Client: How does a binder hold a surface where charged side chains, greasy ones and bare backbone lie side by side, each needing a different partner? My target is a toprim domain-containing protein from the Rhizobium/Agrobacterium group.

Target sequence: MLFRFGAIDALRLCVTEAAIDAMSLAAFEGLREGSLYLSTGGGWSPNTEAAIRRRAVRLGTQLVAATDANIQGETFASRLRDIADEAGCDWLRLTPPADDWNDALRAREAEKKQRENVGRRGLPHARRSRQG

Starting nanobody: QVQLVESGGGLVQAGGSLRLSCGASGTTSGINNMGWYRQASGKQRELVASINSRGITRYADSVKGRFTISRDNAKNTVYLQMNSLKPEDTAVYYCKAPVASGYNSGEYWGQGTQVTVSS

Modelled complex:
């Protein structure tokens, strides 16, 4: 079963390698309207390829290769490009700013907490909020 | 950054012809599939035609046989030849290019060019 969530009739199809990365990308983007987030499940099976091709033939489809920032992720992105080229639909490479989208989300959350902590250093009671 | 500039719109009698052009400039590496969309007053924007770098084309059913999309890869320019125009083709026509970018997957749109078909 191909993991998927989002708008059922979406034309923007975001393909990731694992369910956690699909969820992390959606969180990173703020659940972008008109998007369906997919996961290949860490591999490239004939069933996965067929499911993606079936969706790609719909008029106006955009196939977003949101696979990992590594050699395997670029290999899968290239296979998605071949599918898009054959179907005549849009293809985009959306590379995570970390090794994968889960790492990217965690890094952004850590950076946000660091900024919040720096802001609290200027307050008289910033130490008191640390116990939370 | 990609800039898309449409031209060629105007007022034309039913049965007439227009040719739209869309030039892409800026960081154009990675542009593959380009397309024309249109938006009539009070309606949603719809795909009219698209063409990829391999020459694969797609057309909306409402324009098949009348419109022809073509591409000059050397100029990063796409054209829409519109023949046998009907009042129903009246719309703002937009050029679209999906752009591969790291954190910023996106689609770039031109400002639009008005096509008005009088009966």
């Amino acid at each position: 079963m191909l993991f998927r969530f989002g708008a059922i009739d979406a034309l923007r199809l975001c393909v990731t390698e694992a369910a956690i990365d699909a969820m992390s990308l959606a969180a990173f983007e703020g659940l972008r309207e008109g998007s369906l987030y997919l996961s290949t499940g860490g591999g490239w099976s004939p069933n996965t390829e067929a499911a993606i091709r079936r969706r790609a033939v719909r008029l106006g489809t955009q196939l977003v290769a949101a696979t990992d920032a590594n050699i395997q992720g670029e290999t899968f992105a290239s296979r998605l490009r071949d599918i898009a080229d054959e179907a005549g639909c849009d293809w985009l490479r959306l590379t995570p700013p970390a090794d994968d989208w889960n790492d990217a989300l965690r890094a952004r959350e850590a950076e946000k907490k660091q900024r919040e902590n720096v802001g609290r250093r200027g307050l008289p009671h910033a130490r008191r909020s640390r116990q939370g | 950054q990609v800039q898309l500039v449409e031209s060629g719109g105007g007022l034309v009698q039913a049965g007439g012809s227009l040719r739209l052009s869309c030039g892409a400039s800026g960081t154009t590496s990675g542009i593959n599939n380009m397309g024309w969309y249109r938006q009539a007053s009070g309606k949603q924007r719809e795909l009219v035609a698209s063409i990829n770098s391999r020459g694969i084309t797609r057309y909306a059913d409402s324009v098949k046989g009348r419109f022809t999309i073509s591409r000059d890869n050397a100029k990063n320019t796409v054209y829409l030849q519109m023949n046998s125009l009907k009042p129903e083709d009246t719309a703002v026509y937009y050029c679209k290019a999906p752009v591969a970018s790291g954190y910023n997957s996106g689609e770039y749109w031109g400002q639009g060019t008005q096509v008005t078909v009088s009966s």

Consultant: It has to replace the water it strips from polar groups with suitable contacts, while fitting the greasy parts. All structures and effects here are a model's predictions, plausible but unverified. Numbering runs sequentially along each chain, with no antibody scheme. Swaps are always in the binder, and each mutant is compared with the working design, the best so far.

Client: Binder Ile56 in CDR2 grazes target Asp85, Glu86 and Gly88, and Gly106 in CDR3 grazes target Leu92. Does Ile56Lys with Gly106Ala reduce the hold?

Consultant: Yes, the predicted hold is reduced, so neither is kept. Lys56 hydrogen-bonds to the backbone of target Glu86 and rests on Gly88, while Ala106 brushes target Arg32. These contacts don't explain the decline.

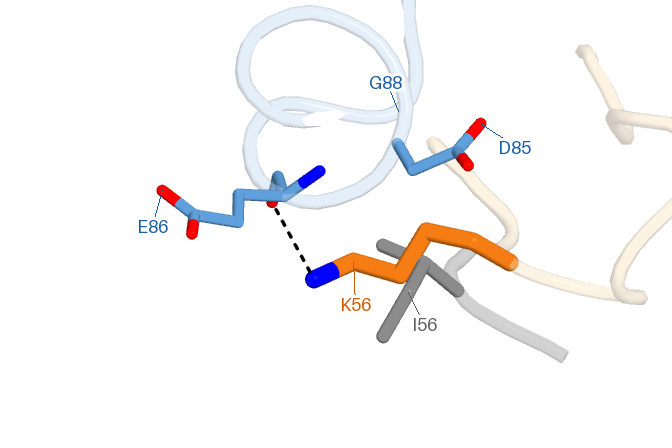
Ile56Lys near target Asp85, Glu86 and Gly88, with the old side chain gray, the new one orange and target residues blue. Only one of the repeated predictions is pictured each time, with dashes for its possible hydrogen bonds; the discussion ignores those that don't recur across predictions.

Client: Binder Arg58 in CDR2 hydrogen-bonds to the backbone of target Val57 and Ala87 and lies against Leu59 and Gly88. Ser101 in CDR3 skims target Arg93. What happens with Arg58Ile and Ser101Asn?

Consultant: Predicted binding gets much weaker, and the model cannot place the binder reliably. Isoleucine's side chain cannot donate hydrogen bonds, a plausible cause, though Asn101 may contribute.

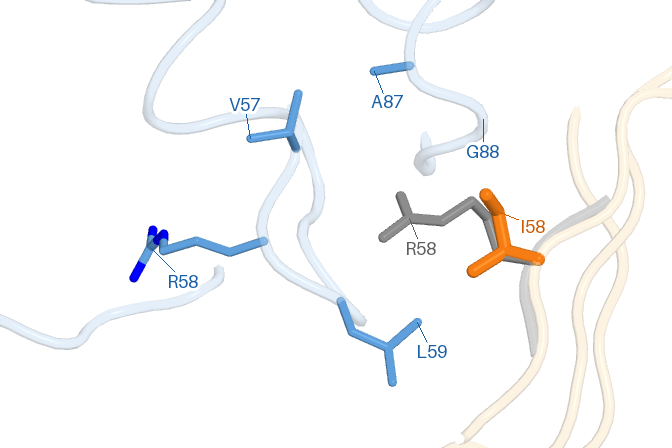
Arg58Ile overlaid on the earlier pose, near target Val57, Leu59 and Ala87.

Client: Binder Arg54 in CDR2 leans on target Asp85, and Lys96 in CDR3 forms a salt bridge with target Asp90. Do Arg54Ser and Lys96Arg weaken or strengthen the grip?

Consultant: They weaken it in the model. Arg96 keeps the bridge, Ser54 only brushes Asp85, and binder Asn33 stops packing against target Cys89. New hydrogen bonds elsewhere, including binder Asn52 to Asp85, apparently don't compensate. Preserving a charge pair does not guarantee an equally good fit.

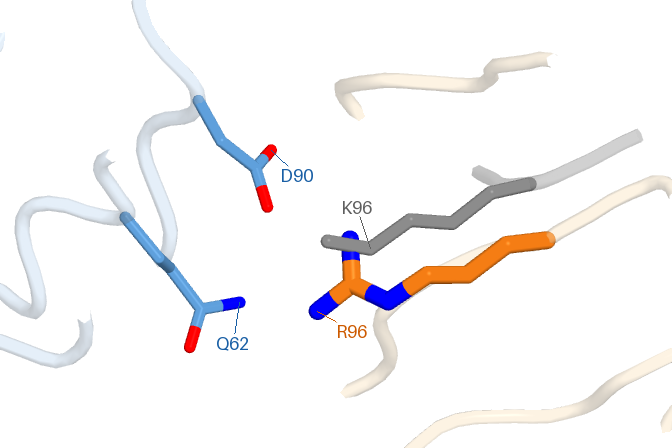
Lys96Arg beside target Gln62 and Asp90.

Client: Binder Asn33 in CDR1 sits against target Cys89 and Asp90, hydrogen-bonding to the latter. Does Asn33Ser reduce the hold when Arg58Lys replaces the arginine bonded to the target backbone?

Consultant: Yes, the predicted hold drops sharply, with no dependable pose. Lysine keeps the charge but lacks arginine's broad, flat set of hydrogen-bond donors, so geometry may matter here. The shorter Ser33 could also be responsible.

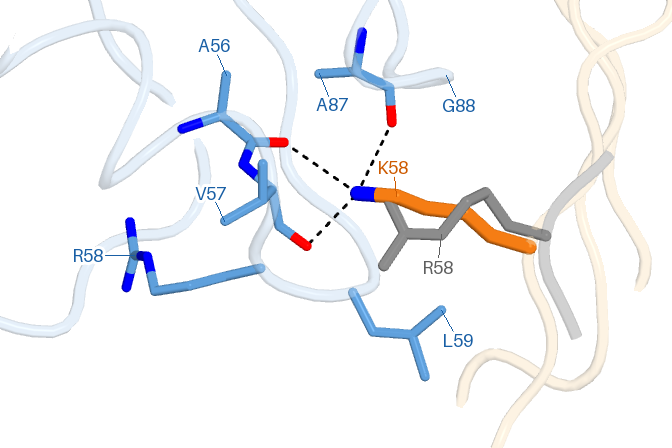
Arg58Lys near target Val57, Leu59, Ala87 and Gly88.

Client: What if Arg58Glu changes that same backbone-binding arginine, and Tyr103Ile replaces the CDR3 tyrosine resting on target Pro97?

Consultant: Binding is expected to get far weaker, and the pose is uncertain. Glutamate probably offers acceptors where backbone carbonyls need donors. Losing a ring against proline may add to the cost.

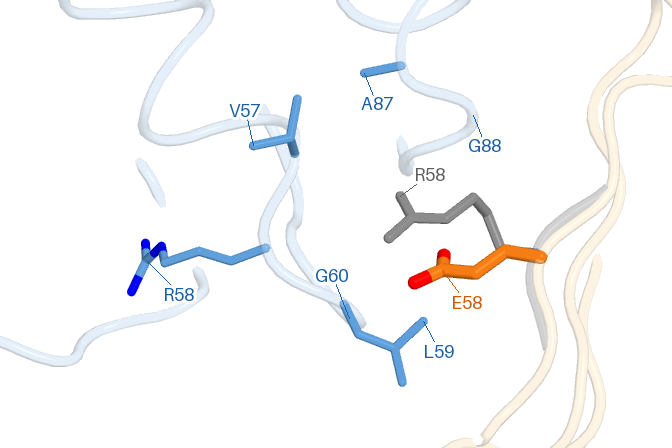
Arg58Glu overlaid on the earlier pose, near target Val57, Leu59 and Ala87.

Client: Binder Pro98 in CDR3 contacts target Asp90 and Leu92, and Arg54 still leans on Asp85. Do Arg54Gly and Pro98Leu weaken or strengthen the grip?

Consultant: They strengthen the predicted grip, and this becomes the working design. Gly54 has no lasting contact, and Leu98 rests on Asp90. Binder Ala100 gains a backbone-to-backbone hydrogen bond with target Arg93, and Asn33 trades packing on Cys89 for a bond to its backbone. Removing proline may let CDR3 align with the target strand, though neither swap is isolated.

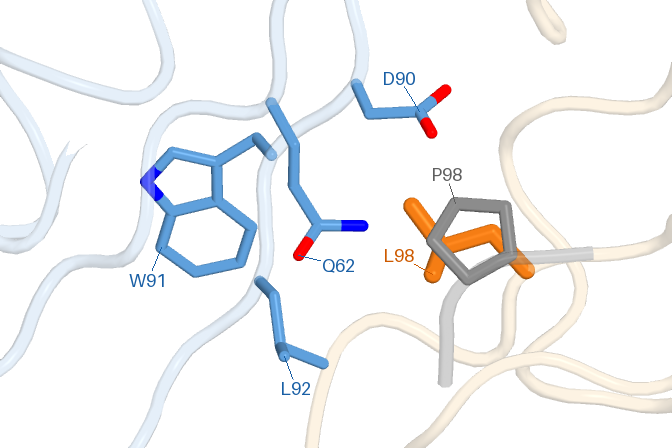
Pro98Leu beside target Asp90, Trp91 and Leu92.

Client: Binder Glu107 in CDR3 hydrogen-bonds to target Gln62 but lies near the like-charged Asp90, and Ser101 skims Arg93. Does Ser101Tyr with Glu107Gln reduce the hold?

Consultant: Yes, greatly in the prediction, and no reliable pose emerges. Removing a repulsion sounds helpful, but glutamate may be the better partner for Gln62, or tyrosine may be too bulky at 101.

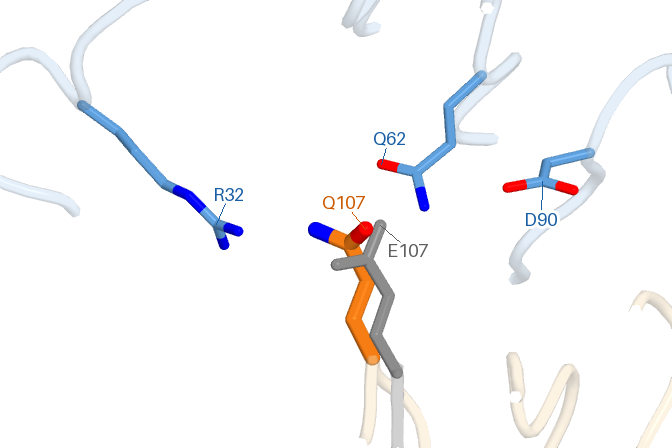
Glu107Gln near target Arg32, Gln62 and Asp90.

Client: Binder Tyr59 in CDR2 lightly touches target Leu59, as Ser105 in CDR3 does target Leu92 and Arg93. What happens with Tyr59Thr and Ser105Met?

Consultant: Predicted binding gets much weaker, with no trustworthy placement. Such faint contacts don't explain it; these residues may support the binder's own shape.

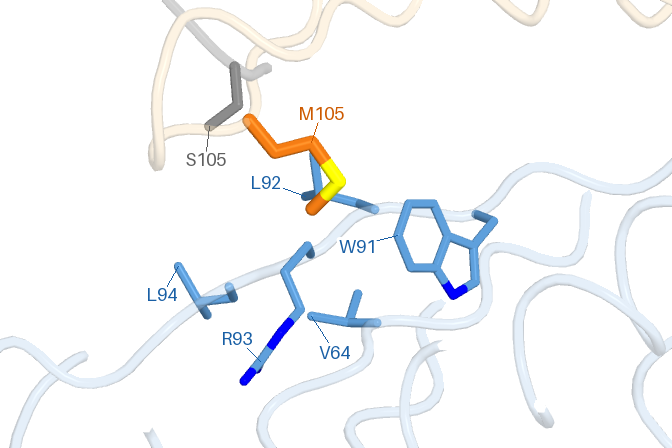
Ser105Met overlaid on the earlier pose, near target Trp91, Leu92 and Arg93.

Client: Binder Leu98 rests on target Asp90, while Ala100 touches Trp91 and bonds to the Arg93 backbone. Do Leu98Gly and Ala100Thr weaken or strengthen the grip?

Consultant: They weaken the modelled grip severely, leaving the pose unresolved. Glycine removes the side chain at 98, and branched threonine may crowd the close backbone approach at 100.

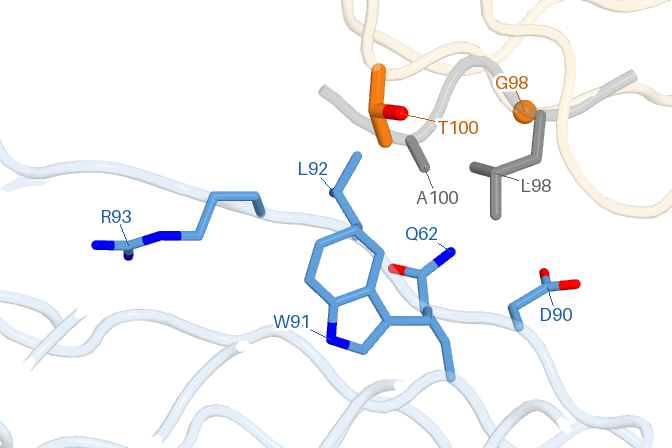
Ala100Thr and Leu98Gly overlaid on the earlier pose, along target Asp90 to Arg93.

Client: Binder Asn33 now hydrogen-bonds to target Asp90 and the Cys89 backbone, and Ser101 still skims Arg93. Does Asn33Lys with Ser101His reduce the hold?

Consultant: Yes, the expected loss is large, and the model finds no convincing pose. Lysine could in principle pair with Asp90, but may be too long for asparagine's place. His101 is also a suspect.

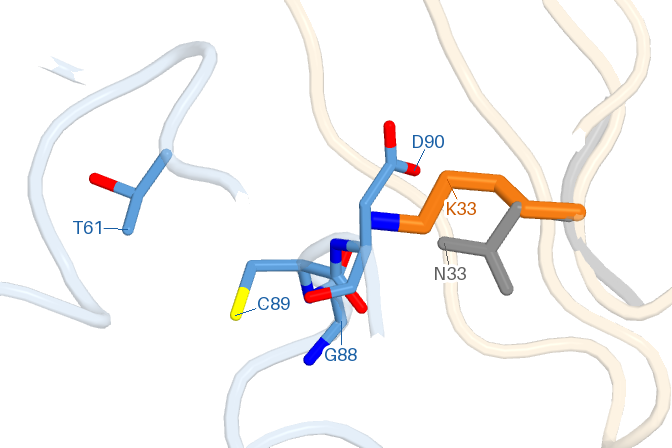
Asn33Lys overlaid on the earlier pose, near target Gly88, Cys89 and Asp90.

Client: Binder Asn33 and Arg58 both hydrogen-bond to the target backbone. What happens with Asn33Ser and Arg58Gln?

Consultant: Predicted binding gets far weaker. Ser33 still bonds to target Asp90, and Gln58 keeps the Ala87 bond and the packing on Leu59 and Gly88. However, backbone bonds to target Cys89 and Val57 disappear, as does the one from binder Asn52 to Asp85. Shorter side chains seem unable to complete this network.

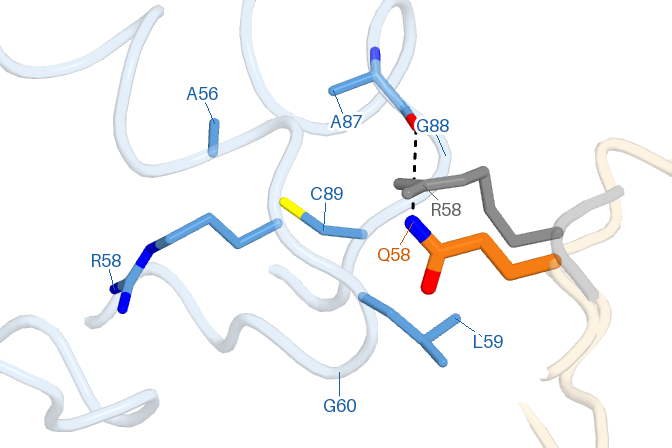
Arg58Gln near target Leu59, Ala87 and Gly88.

Client: Binder Tyr59 grazes target Leu59, and Val99 in CDR3 grazes target Leu92. Do Tyr59Ile and Val99Met weaken or strengthen the grip?

Consultant: They weaken it greatly in the model. Both new residues make the same faint contacts, so the interface offers no explanation.

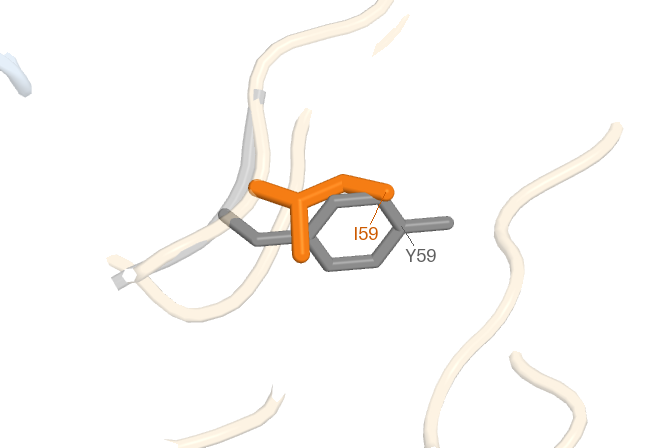
Tyr59Ile, with no target residue close enough to be drawn.

Client: Binder Val99 and Gly106 both just reach target Leu92. Does Val99Ile with Gly106Ile reduce the hold?

Consultant: Yes, the predicted hold is much reduced, and the placement is unreliable. Extra hydrocarbon near leucine looks attractive, but CDR3 may need glycine's flexibility or small size at 106. That would fit the earlier Gly106Ala mutant, though neither isolates it.

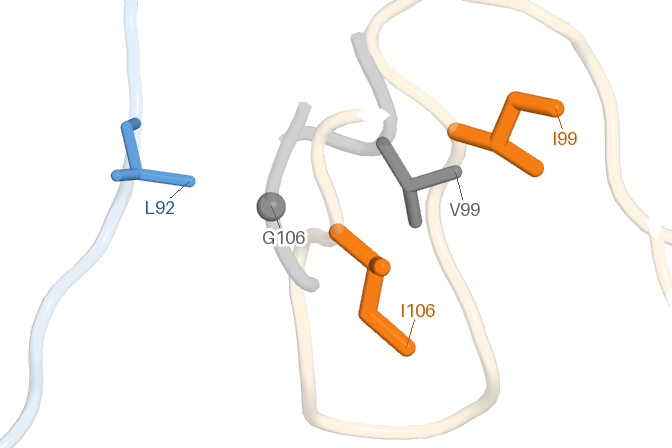
Gly106Ile and Val99Ile overlaid on the earlier pose, near target Leu92.

Client: Binder Asn32 in CDR1 brushes target Arg81 and Asp85, and Ile56 now lies against target Gly88. What happens with Asn32Asp and Ile56Lys?

Consultant: Predicted binding improves, and both enter the working design. Asp32 forms a salt bridge with Arg81, and Lys56 keeps the Gly88 contact, although binder Asn52 loses its bond to the Asp85 backbone. The new charge pair is a plausible reason. Ile56Lys also appeared in a weaker mutant, so its own contribution is unclear.

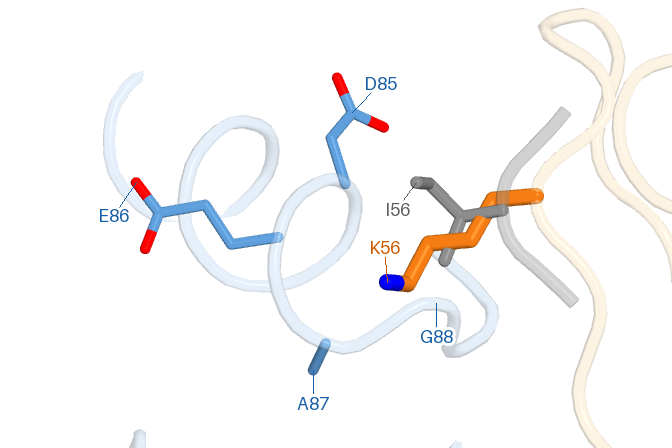
Ile56Lys near target Asp85, Glu86, Ala87 and Gly88.

Client: Binder Gly54 has no regular target contact, and Ser105 skims target Leu92 and Arg93. Do Gly54Arg and Ser105Tyr weaken or strengthen the grip?

Consultant: They weaken the predicted grip sharply, with no credible pose. The starting design accommodates Arg54, so suspicion falls more on Tyr105. As with methionine there, bulk may disturb the loop.

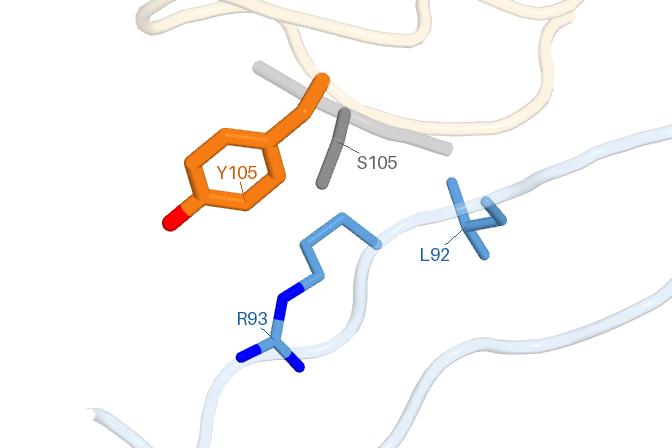
Ser105Tyr overlaid on the earlier pose, near target Leu92 and Arg93.

Client: Binder Lys56 rests on target Gly88, while Gly54 stays clear. Does restoring the original residues with Gly54Arg and Lys56Ile reduce the hold?

Consultant: Yes, the computed hold is reduced. Arg54 forms a salt bridge with target Asp85 but also approaches the positive Arg81. Ile56 rests on Asp85, and binder Asn52 gains a bond to it. Repulsion may offset these gains, though Ser54 also features in a weaker mutant, so charge may not be the whole story.

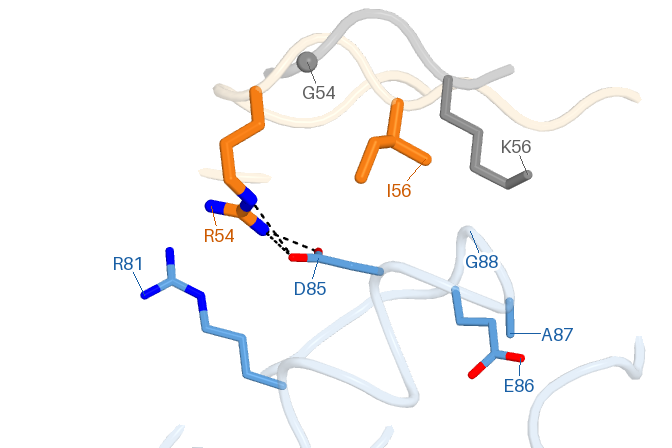
Lys56Ile and Gly54Arg near target Arg81, Asp85 and Gly88.

Client: Binder Ala100 touches target Trp91 and bonds to the backbone of Arg93, which Ser101 skims. What happens with Ala100Gly and Ser101Glu?

Consultant: Binding is predicted to improve, and both join the working design. Gly100 keeps the backbone bond, while Glu101 forms a salt bridge with target Arg81 and lies against Trp91. Binder Leu98 also reaches Trp91, Lys56 reaches Ala87, and Asn52 regains its Asp85 backbone bond, though Asn33 loses its bond to Cys89. Glycine may make room for glutamate, which offers both a carbon stem and a complementary charge.

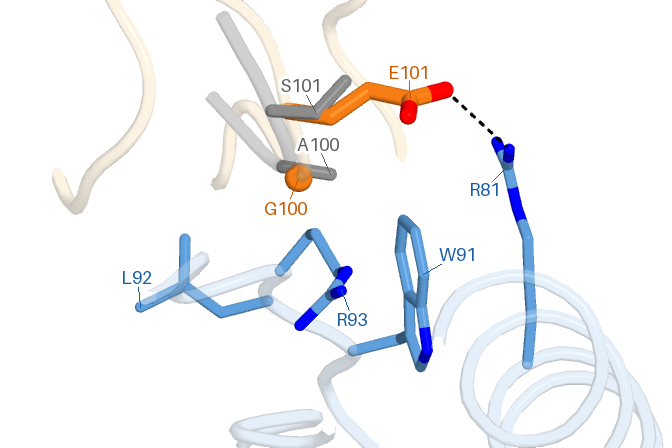
Ala100Gly and Ser101Glu near target Arg81, Trp91 and Arg93.

Client: Binder Leu98 contacts target Asp90 and Trp91, and Glu101 contacts Arg81 and Trp91. Do Leu98Lys and Glu101Trp weaken or strengthen the grip?

Consultant: They weaken it greatly in the prediction, and the pose becomes uncertain. Tryptophan cannot form the salt bridge, and lysine may put a charge where leucine fits snugly.

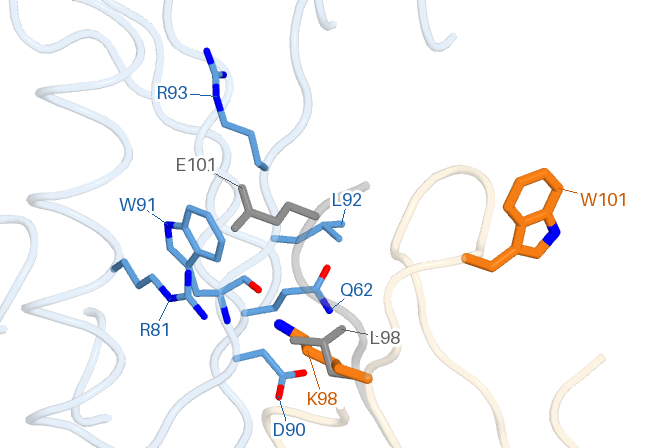
Glu101Trp and Leu98Lys overlaid on the earlier pose, near target Arg81, Asp90 and Trp91.

Client: Which design is best overall?

Consultant: The one carrying Asn32Asp, Arg54Gly, Ile56Lys, Pro98Leu, Ala100Gly and Ser101Glu. It is predicted to bind far better than the start, with a confidently modelled interface.

Final sequence: QVQLVESGGGLVQAGGSLRLSCGASGTTSGIDNMGWYRQASGKQRELVASINSGGKTRYADSVKGRFTISRDNAKNTVYLQMNSLKPEDTAVYYCKALVGEGYNSGEYWGQGTQVTVSS

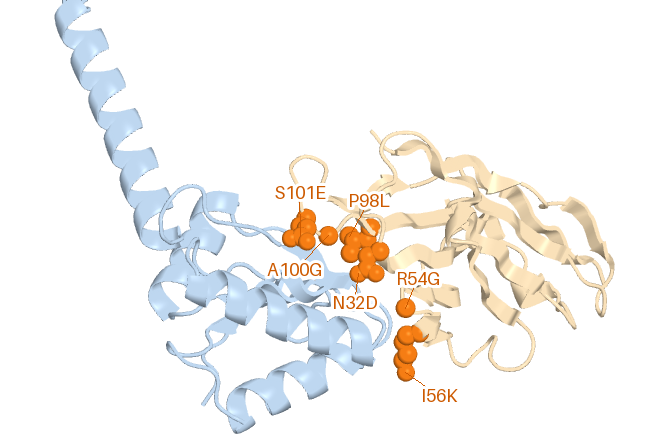
The final complex, with the target pale blue, the binder pale orange and the changed side chains as orange spheres.

Client: So what does this target want from a binder?

Consultant: The predictions favor partners for its exposed backbone: binder Arg58 for target Val57 and Ala87, Asn52 for Asp85, and Gly100 for Arg93. They favor binder Asn33 and Lys96 at target Asp90, Glu107 at Gln62, and Glu101 at Arg81. In the final design, binder Asp32 no longer bridges to Arg81 and lies near the like-charged Asp85, so its role is uncertain. Packing comes from binder Leu98 on target Trp91, Lys56 on Ala87 and Gly88, and framework Leu47 on target Leu59.

They disfavor replacing binder Arg58, even with lysine, or changing Tyr59, Val99 or Asn33. They also disfavor arginine at 54, rings at 101, and added bulk at 100, 105 or 106. Because the swaps all come in pairs, these single-position preferences remain inferences.